Substitutions in a minibinder against a Capnocytophaga adenosyltransferase

The target is S-adenosyl-L-methionine hydroxide adenosyltransferase from Capnocytophaga.

Target sequence: MRKNSPCLGVFSYICTFFQVFDFAVMNIITLTTDFGEQDYGVGALKGQLYSLIPQARIVDISHQVDRYSISEAAYLLEGAYRYFPKGTIHIVGVNNELSPECGLLLLVHEGHYFITADNGFVSLLTHNAPETEVYLLDLPSRVSIFPTLEFSTHIAQKLCEGALPSTLGAPCEKHLYITDFVPKVRAQRIEGTVIYIDHFGNVVSNITRSLLTQEAKDRRFHVYFRYQSVENITLDSICLQYNQVEKDSLSAGEVFLLFNHLDYLEMAIYKANPDVSGGSASLMGIQRGDTVSIDLI

Starting binder sequence: SEKEAQKRIIRFLHLASQAVIAQATGESGSAQARAYRREIREMLASGDPDIAEVLDLIAQTPKGRRILRRLRQILALD

Here is the predicted structure of the unmutated complex.
């Protein structure tokens, strides 16, 4: 080092640069899988990620995604991903079987990376947005018993090392496009689908606030979730009911409607008692895939 | 002068920080990020001995060497 080196006067700036690097290259990696927590799959996946990326910060979104359910995986990630910093890498380990017809994709969306098979997840997460940036990843082989472990982890490593998506694969001109989960509007009826049931038994439909607002306007309507209904209400009744949760008229098992955090129409069940017998009876025969109907009056 | 050398070093570290941030946030393709990388390359090509010395100082540790490797990868994007 030179006797009168200017480096001696800039030490704090060198420290700041190291700190920026720490934050910028310590990518968060999220995991959304259907592996469950009893098998070794999650443990192996995390072990591989830590071995490849010792500085990784791993966050679990869910490992209890229903088997093969890309729609559930997309719903969960839609609810969570925007709260992570731009540059976060979301590994989706759901229905990842690869074949000559089904490759592994890298989606770049709102500054986030998503690694998933070409199984329709991209379509569901982006709501088929026209400016979707997708790459078909170059892999040495598509044959693997555990593609998430063997391939997605290495793609995550390369992204953490600063690789551009275009060096990892060619732009994907066509990925699997899904339209079957779009509500249907007929005459005086909206027909949607149950897309998620949460831990409390609340039932989420794919009917959005914007769709219901557009179709119902100031009209009254009936809402049906299989055996449950909320009848003769307006949009303002949903918002008002949502704001008045503590009404004296609510009893154990009564239902009410709200627009959830993602603005999907949701049916909630009032729980009279946290006791196991009363508090856990929230699934009233409603399942994902069930029809949700709205009859405009 | 020593003050002017310090200003050049501080500018270099700031640009390097901005280039690393742009890569980490998926914004490396922006016009601004390309401008950062271009200026960093120009500073390195100038043969500035003060910048060379700060790079040698950073390279003294394993962490510093990883940082410089990442920066070189980022600068190769163009």
């Amino acid at each position: 080092m030179r006797k009168n080196s200017p480096c001696l006067g800039v030490f704090s700036y060198i420290c700041t640069f190291f700190q920026v690097f720490d934050f910028a290259v310590m990518n968060i990696i999220t995991l959304t899988t259907d592996f469950g927590e009893q098998d070794y799959g999650v443990g192996a996946l995390k072990g591989q990620l830590y071995s490849l990326i010792p500085q990784a910060r791993i966050v679990d979104i869910s490992h209890q995604v229903d088997r093969y359910s890309i729609s559930e995986a997309a719903y969960l990630l839609e609810g969570a991903y925007r709260y992570f910093p731009k540059g976060t890498i979301h590994i989706v380990g759901v229905n990842n079987e690869l074949s000559p017809e089904c490759g592994l994709l890298l989606l770049v969306h709102e500054g986030h990376y998503f690694i998933t098979a070409d199984n329709g997840f991209v379509s569901l997460l982006t709501h088929n947005a026209p400016e979707t940036e997708v790459y078909l990843l170059d892999l040495p082989s598509r044959v693997s018993i555990f593609p998430t472990l063997e391939f997605s982890t290495h793609i995550a490593q390369k992204l953490c090392e600063g690789a551009l998506p275009s060096t990892l694969g060619a732009p994907c001109e066509k990925h699997l496009y899904i339209t079957d989960f779009v509500p249907k509007v007929r005459a005086q009826r909206i027909e949607g689908t149950v897309i998620y049931i949460d831990h409390f038994g609340n039932v989420v439909s794919n009917i959005t606030r914007s769709l219901l607002t557009q179709e119902a306007k100031d009209r009254r309507f009936h809402v049906y979730f299989r055996y449950q209904s909320v009848e003769n209400i307006t949009l303002d009744s949903i918002c008002l009911q949502y704001n008045q949760v503590e009404k004296d008229s609510l009893s154990a098992g009564e239902v009410f409607l709200l627009f959830n955090h993602l603005d999907y129409l949701e049916m909630a069940i009032y729980k009279a008692n946290p006791d196991v017998s009363g508090g856990s009876a929230s699934l009233m025969g409603i399942q994902r895939g069930d029809t949700v109907s709205i009859d405009l009056i | 002068s020593e003050k002017e050398a310090q200003k050049r070093i501080i500018r270099f570290l700031h640009l390097a920080s901005q280039a690393v941030i742009a890569q980490a946030t998926g914004e490396s393709g922006s016009a601004q990020a390309r401008a950062y990388r271009r200026e960093i390359r120009e500073m390195l090509a100038s043969g500035d001995p003060d910048i060379a010395e700060v790079l040698d100082l950073i390279a003294q540790t394993p962490k510093g060497r990883r940082i410089l490797r990442r920066l070189r990868q980022i600068l190769a994007l163009d």

Every structure and change in binding described here is a computed prediction, plausible perhaps, but never measured.

The first variant combines L13I and L57A, and predicted affinity decreases. In the starting design, Leu13 on the binder's first helix lies against target Tyr13, Ile14 and Phe17, while Leu57 on its third helix touches target Met1. The variant cannot be placed reliably on the target. Isoleucine branches closer to the backbone and alanine offers less nonpolar surface, so either could disturb packing. The starting design remains the current lead.

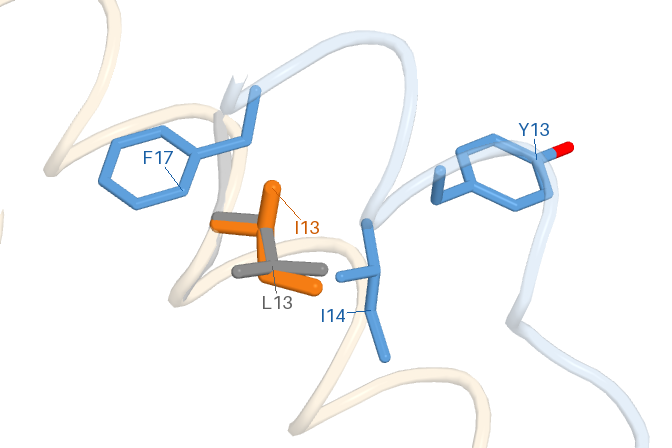
L13I beside target Tyr13, Ile14 and Phe17, overlaid on the earlier pose, with the old side chain gray, the new one orange and target residues blue. The close-ups each come from a single predicted structure, whose polar contacts are dashed; some don't hold up in repeat predictions, and the text doesn't count them.

Q6E, G29S and L57V together give a predicted loss. Binder Gln6 originally rests on target Pro6 and Val10, and Gly29 sits in a loop without a steady partner. The substitutions add a charge, restrict the loop and shorten the side chain at position 57, but with no dependable bound structure the cause stays open.

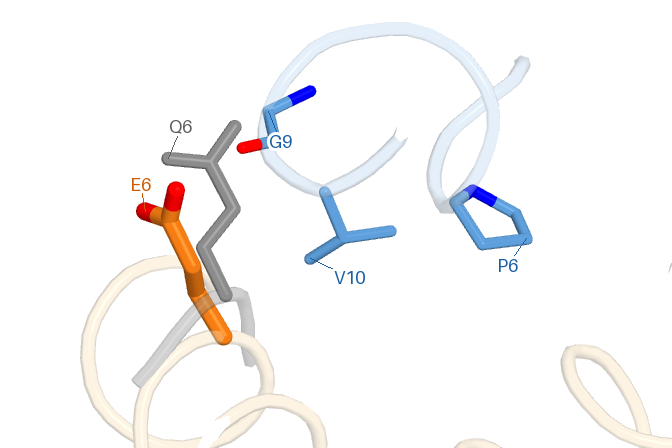
Q6E near target Pro6, Gly9 and Val10.

With Q6R and L57I, predicted affinity is essentially unchanged. Binder Arg6 keeps the contact with target Val10 and hydrogen-bonds to the backbone of Pro6, while binder Ile57 meets target Cys7 instead of Met1. The added hydrogen bond comes with no evident net benefit, and neither substitution is kept.

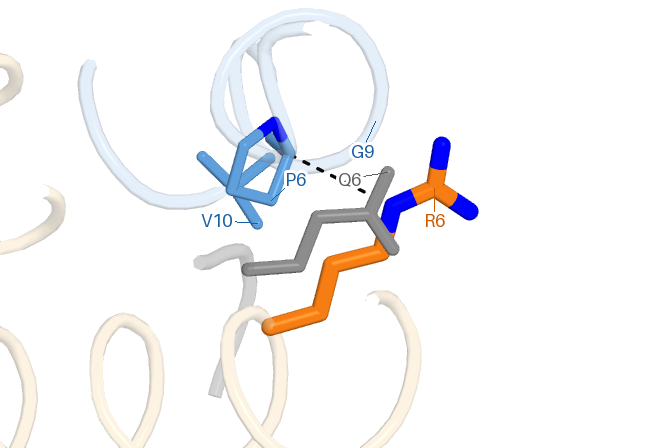
Q6R with target Pro6, Gly9 and Val10.

A variant carrying I10N, A16L and R70L shows a predicted loss. In the current lead, binder Ile10 touches target Val10 and Tyr13, and binder Ala16 faces target Phe17. Arg70, on the binder's fourth helix, lies along target Phe21, Glu161 and Gly162 and hydrogen-bonds to the Glu161 backbone. The new contacts are uncertain. Polarity at position 10, crowding at 16 or leucine's inability to make that hydrogen bond could each contribute.

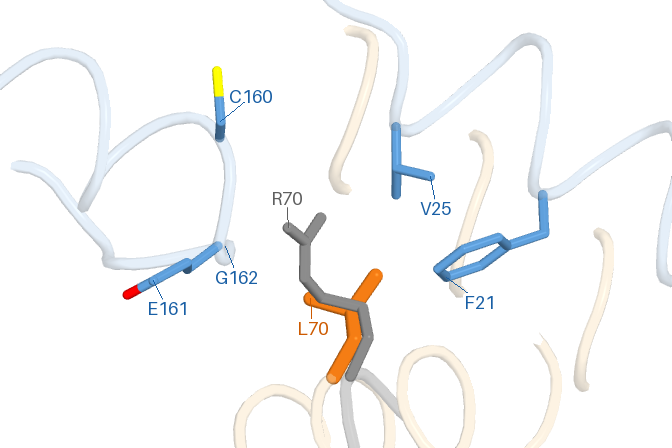
R70L overlaid on the earlier pose, near target Phe21, Cys160, Glu161 and Gly162.

Q6I, Q23Y and I58L also decrease predicted affinity, and no convincing complex emerges. Binder Gln23, late in the first helix, had hydrogen-bonded to the backbone of target Gly162, and binder Ile58 had nestled against target Phe17 and Phe18. A bulky tyrosine may be unable to reproduce glutamine's bond, although the other substitutions could matter as much.

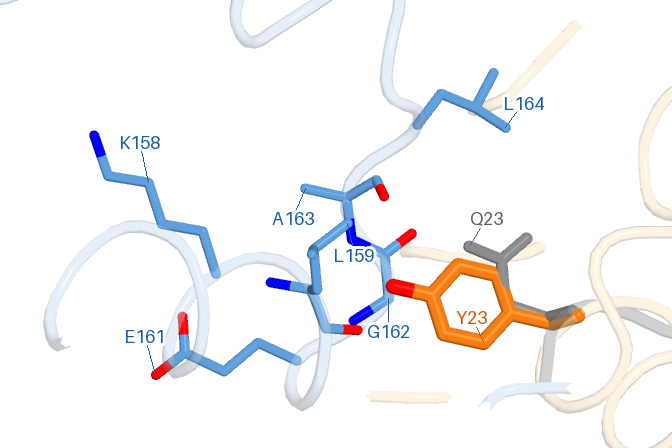
Q23Y overlaid on the earlier pose, beside target Leu159, Gly162, Ala163 and Leu164.

Pairing V20I with I67A brings a predicted gain. Binder Val20 only grazed target Phe21 and Ala24, whereas the larger Ile20 settles against Phe17. On the binder's fourth helix, Ala67 retains target Phe17 and Phe21 but gives up Phe18. Nearby, binder Lys63 gains packing against target Phe21 and Asp22, while binder Arg70 loses it against Glu161. Shifting bulk from one helix to the other may seat the aromatic rings better. Both substitutions enter the current lead.

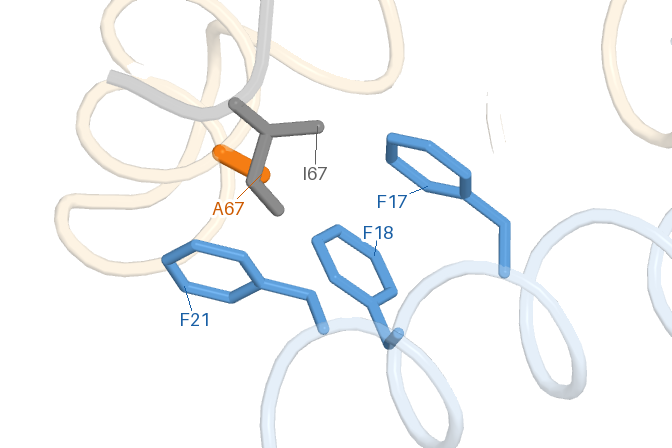
I67A against target Phe17, Phe18 and Phe21.

Under Q6E, E27R and A67I, predicted affinity decreases. Binder Ile67 recovers target Phe18, and Arg27 in the binder's loop finds no lasting partner. Binder Glu6 keeps target Val10, but it and binder Glu2, Ala5 and Ile9 all leave target Pro6. The result is consistent with a preference for a small residue at 67, without isolating that effect.

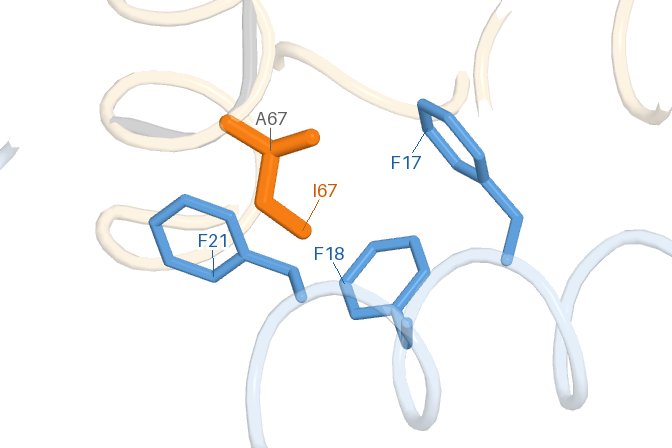
A67I with target Phe17, Phe18 and Phe21, the earlier binder overlaid on the new pose.

Q6E with H14D leaves predicted affinity about level. Binder Glu6 moves to target Cys7, and binder Asp14 touches target Tyr13, where histidine had no steady contact. The binder's first helix again releases target Pro6, while its Ile20, Leu57 and Leu68 pick up target Val20, Pro6 and Phe17, respectively. These changes may offset one another, and the current lead stands.

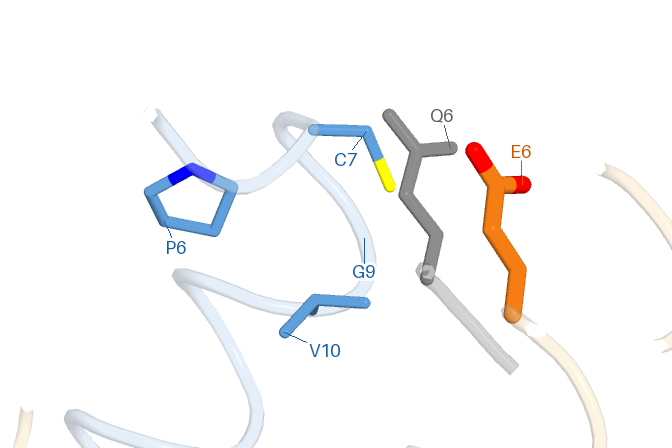
Q6E among target Pro6, Cys7, Gly9 and Val10.

L57V and K63M make no appreciable difference to predicted affinity and are not retained. Binder position 57 trades target Phe11, its partner in the current lead, for Cys7, and binder Ile20 gains target Phe21. Binder Met63 covers target Phe18, Phe21 and Asp22 as lysine did, but without the salt bridge to Asp22. This suggests that a long side chain may matter more here than its charge.

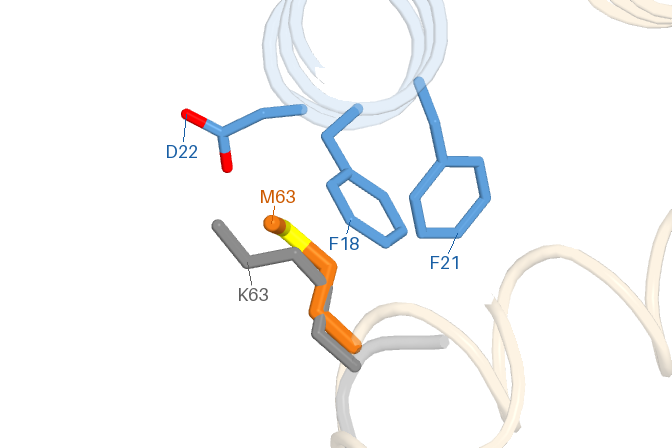
K63M with target Phe18, Phe21 and Asp22, the earlier binder overlaid on the new pose.

The combination of E2D, A16V and R66L produces a predicted loss. Binder Glu2, Ala16 and Arg66 had contacted target Pro6, Phe17 and Phe21, respectively; where their replacements sit is unresolved. Both variants that enlarge Ala16 fare worse, hinting at limited room beside target Phe17, though each carries other substitutions.

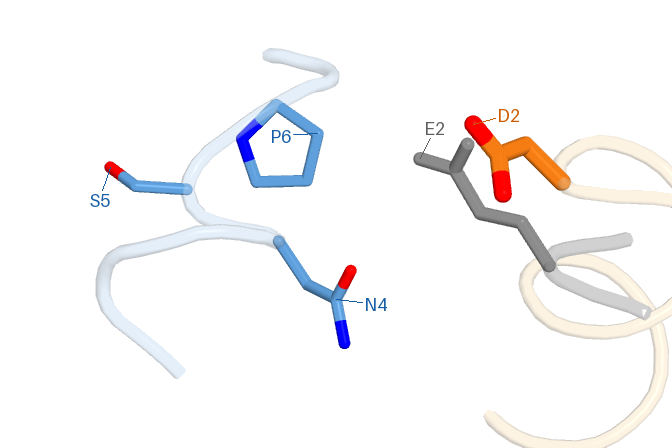
E2D near target Asn4, Ser5 and Pro6.

When E2A accompanies K63P, predicted affinity decreases. Binder Ala2 scarcely reaches target Pro6. Binder Pro63 only brushes target Phe18, giving up Phe21 and the salt bridge to Asp22. Unlike methionine, proline cannot replace lysine's long reach, which plausibly contributes to the loss.

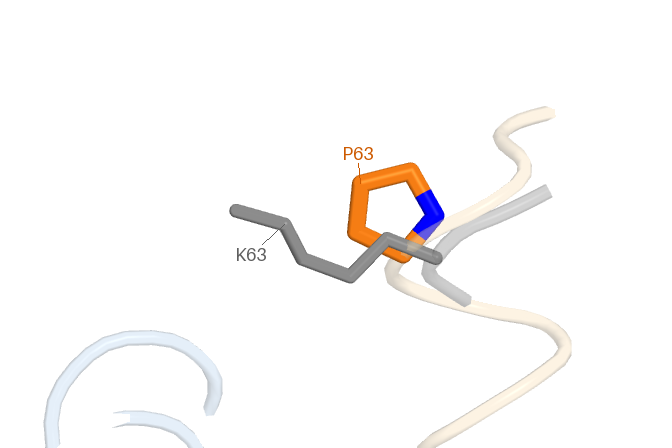
K63P, the earlier binder overlaid on the new pose, with no target residue near enough to draw.

S17P, E53K and L57I lead to a large predicted loss, with no trustworthy placement of the binder. Binder Glu53 had formed a salt bridge with target Arg2 and hydrogen bonds to that residue's backbone and to Ser5, so lysine could introduce repulsion. Binder Ser17 had touched target Val20 from within the first helix, which proline is likely to distort. Neither effect can be separated from the change at 57.

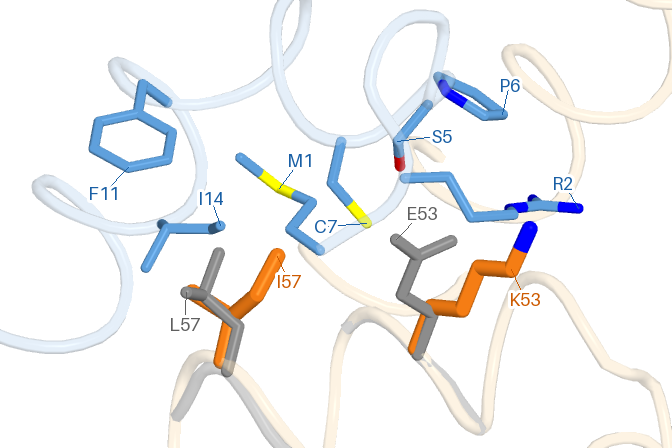
E53K and L57I overlaid on the earlier pose, near target Arg2, Ser5, Cys7 and Phe11.

Q6E, I21L and Q73R yield a large predicted gain. Binder Leu21 reaches target Phe23, where isoleucine had touched Val20. On the binder's fourth helix, Gln73 had no steady partner, but Arg73 lies against target Glu161 and Gly162 and hydrogen-bonds to the Glu161 backbone. Binder Glu6 shifts to target Cys7 as the first helix leaves Pro6, and binder Ile10, His14 and Ile20 gain target Gly9, Tyr13 and Val20, respectively. Since Q6E also appears in unimproved variants, Leu21 and Arg73 are the likelier contributors. All three join the current lead.

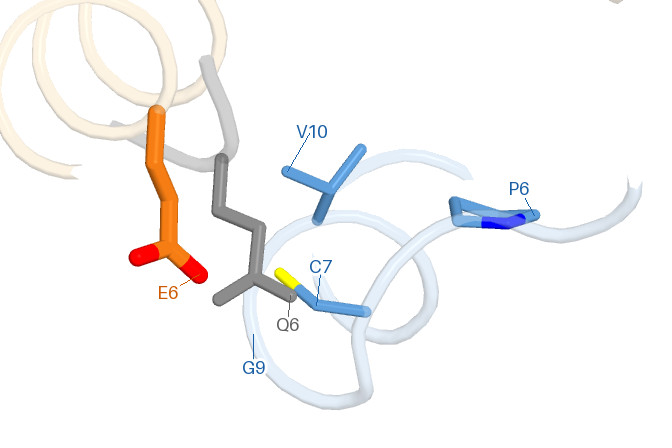
Q6E alongside target Pro6, Cys7, Gly9 and Val10.

With E6L, G26S and G29R, predicted affinity decreases sharply. The two binder loop glycines had hardly met the target; now Ser26 hydrogen-bonds to target Tyr113 and Arg29 forms a salt bridge with target Glu133. Binder Leu6 moves from target Cys7 to Val10. Although several other contacts form, binder Ile10 loses target Gly9 and Val10, and binder His14 loses target Tyr13. The new polar bonds may not repay disturbed helix packing or the loss of glycine's flexibility.

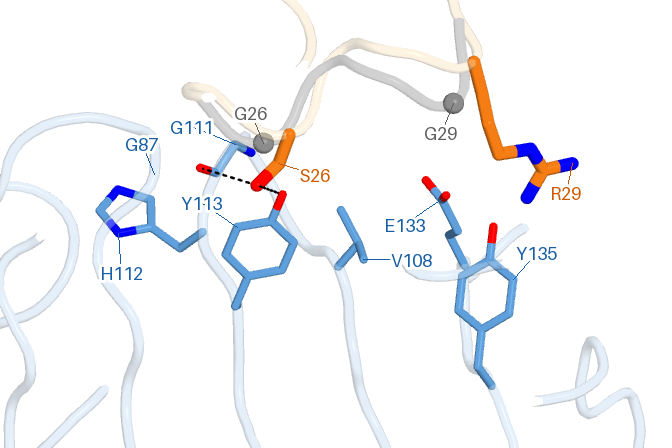
G26S and G29R near target Gly111, Tyr113 and Glu133.

The best design overall carries Q6E, V20I, I21L, I67A and Q73R, with a confidently modelled interface and a large predicted gain over the start.

Final binder sequence: SEKEAEKRIIRFLHLASQAILAQATGESGSAQARAYRREIREMLASGDPDIAEVLDLIAQTPKGRRALRRLRRILALD

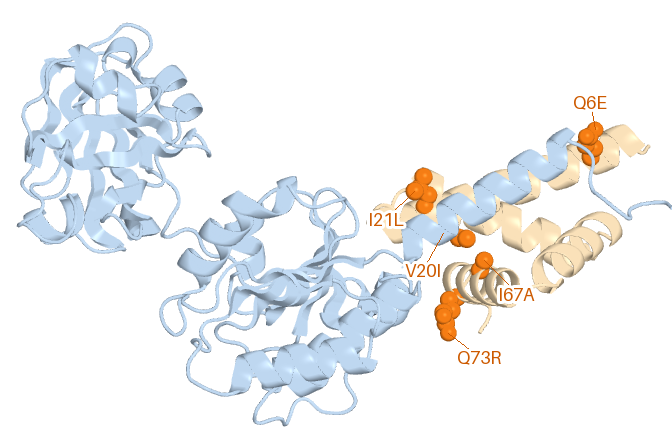
The final complex, with the target pale blue, the binder pale orange and side chains that differ from the start as orange spheres.

The predictions favor a binder that covers the target's hydrophobic helix from Val10 to Ala24. The binder's first helix does this with nonpolar Ile10, Leu13, Ile20 and Leu21 around a small Ala16. Target Phe17, Phe18 and Phe21 appear well served by binder Ile58, a small residue at 67 and a long one, lysine or methionine, at 63. Binder Gln23, Arg70 and Arg73 supply long polar side chains that hydrogen-bond to the target backbone between Leu159 and Ala163, while first-helix contact with target Pro6 seems dispensable. Allowing for substitutions having come in groups, the predictions discourage proline at binder positions 17 and 63, added bulk at 16, a polar residue at 10, charge reversal at 53, and replacing the loop glycines at 26 and 29.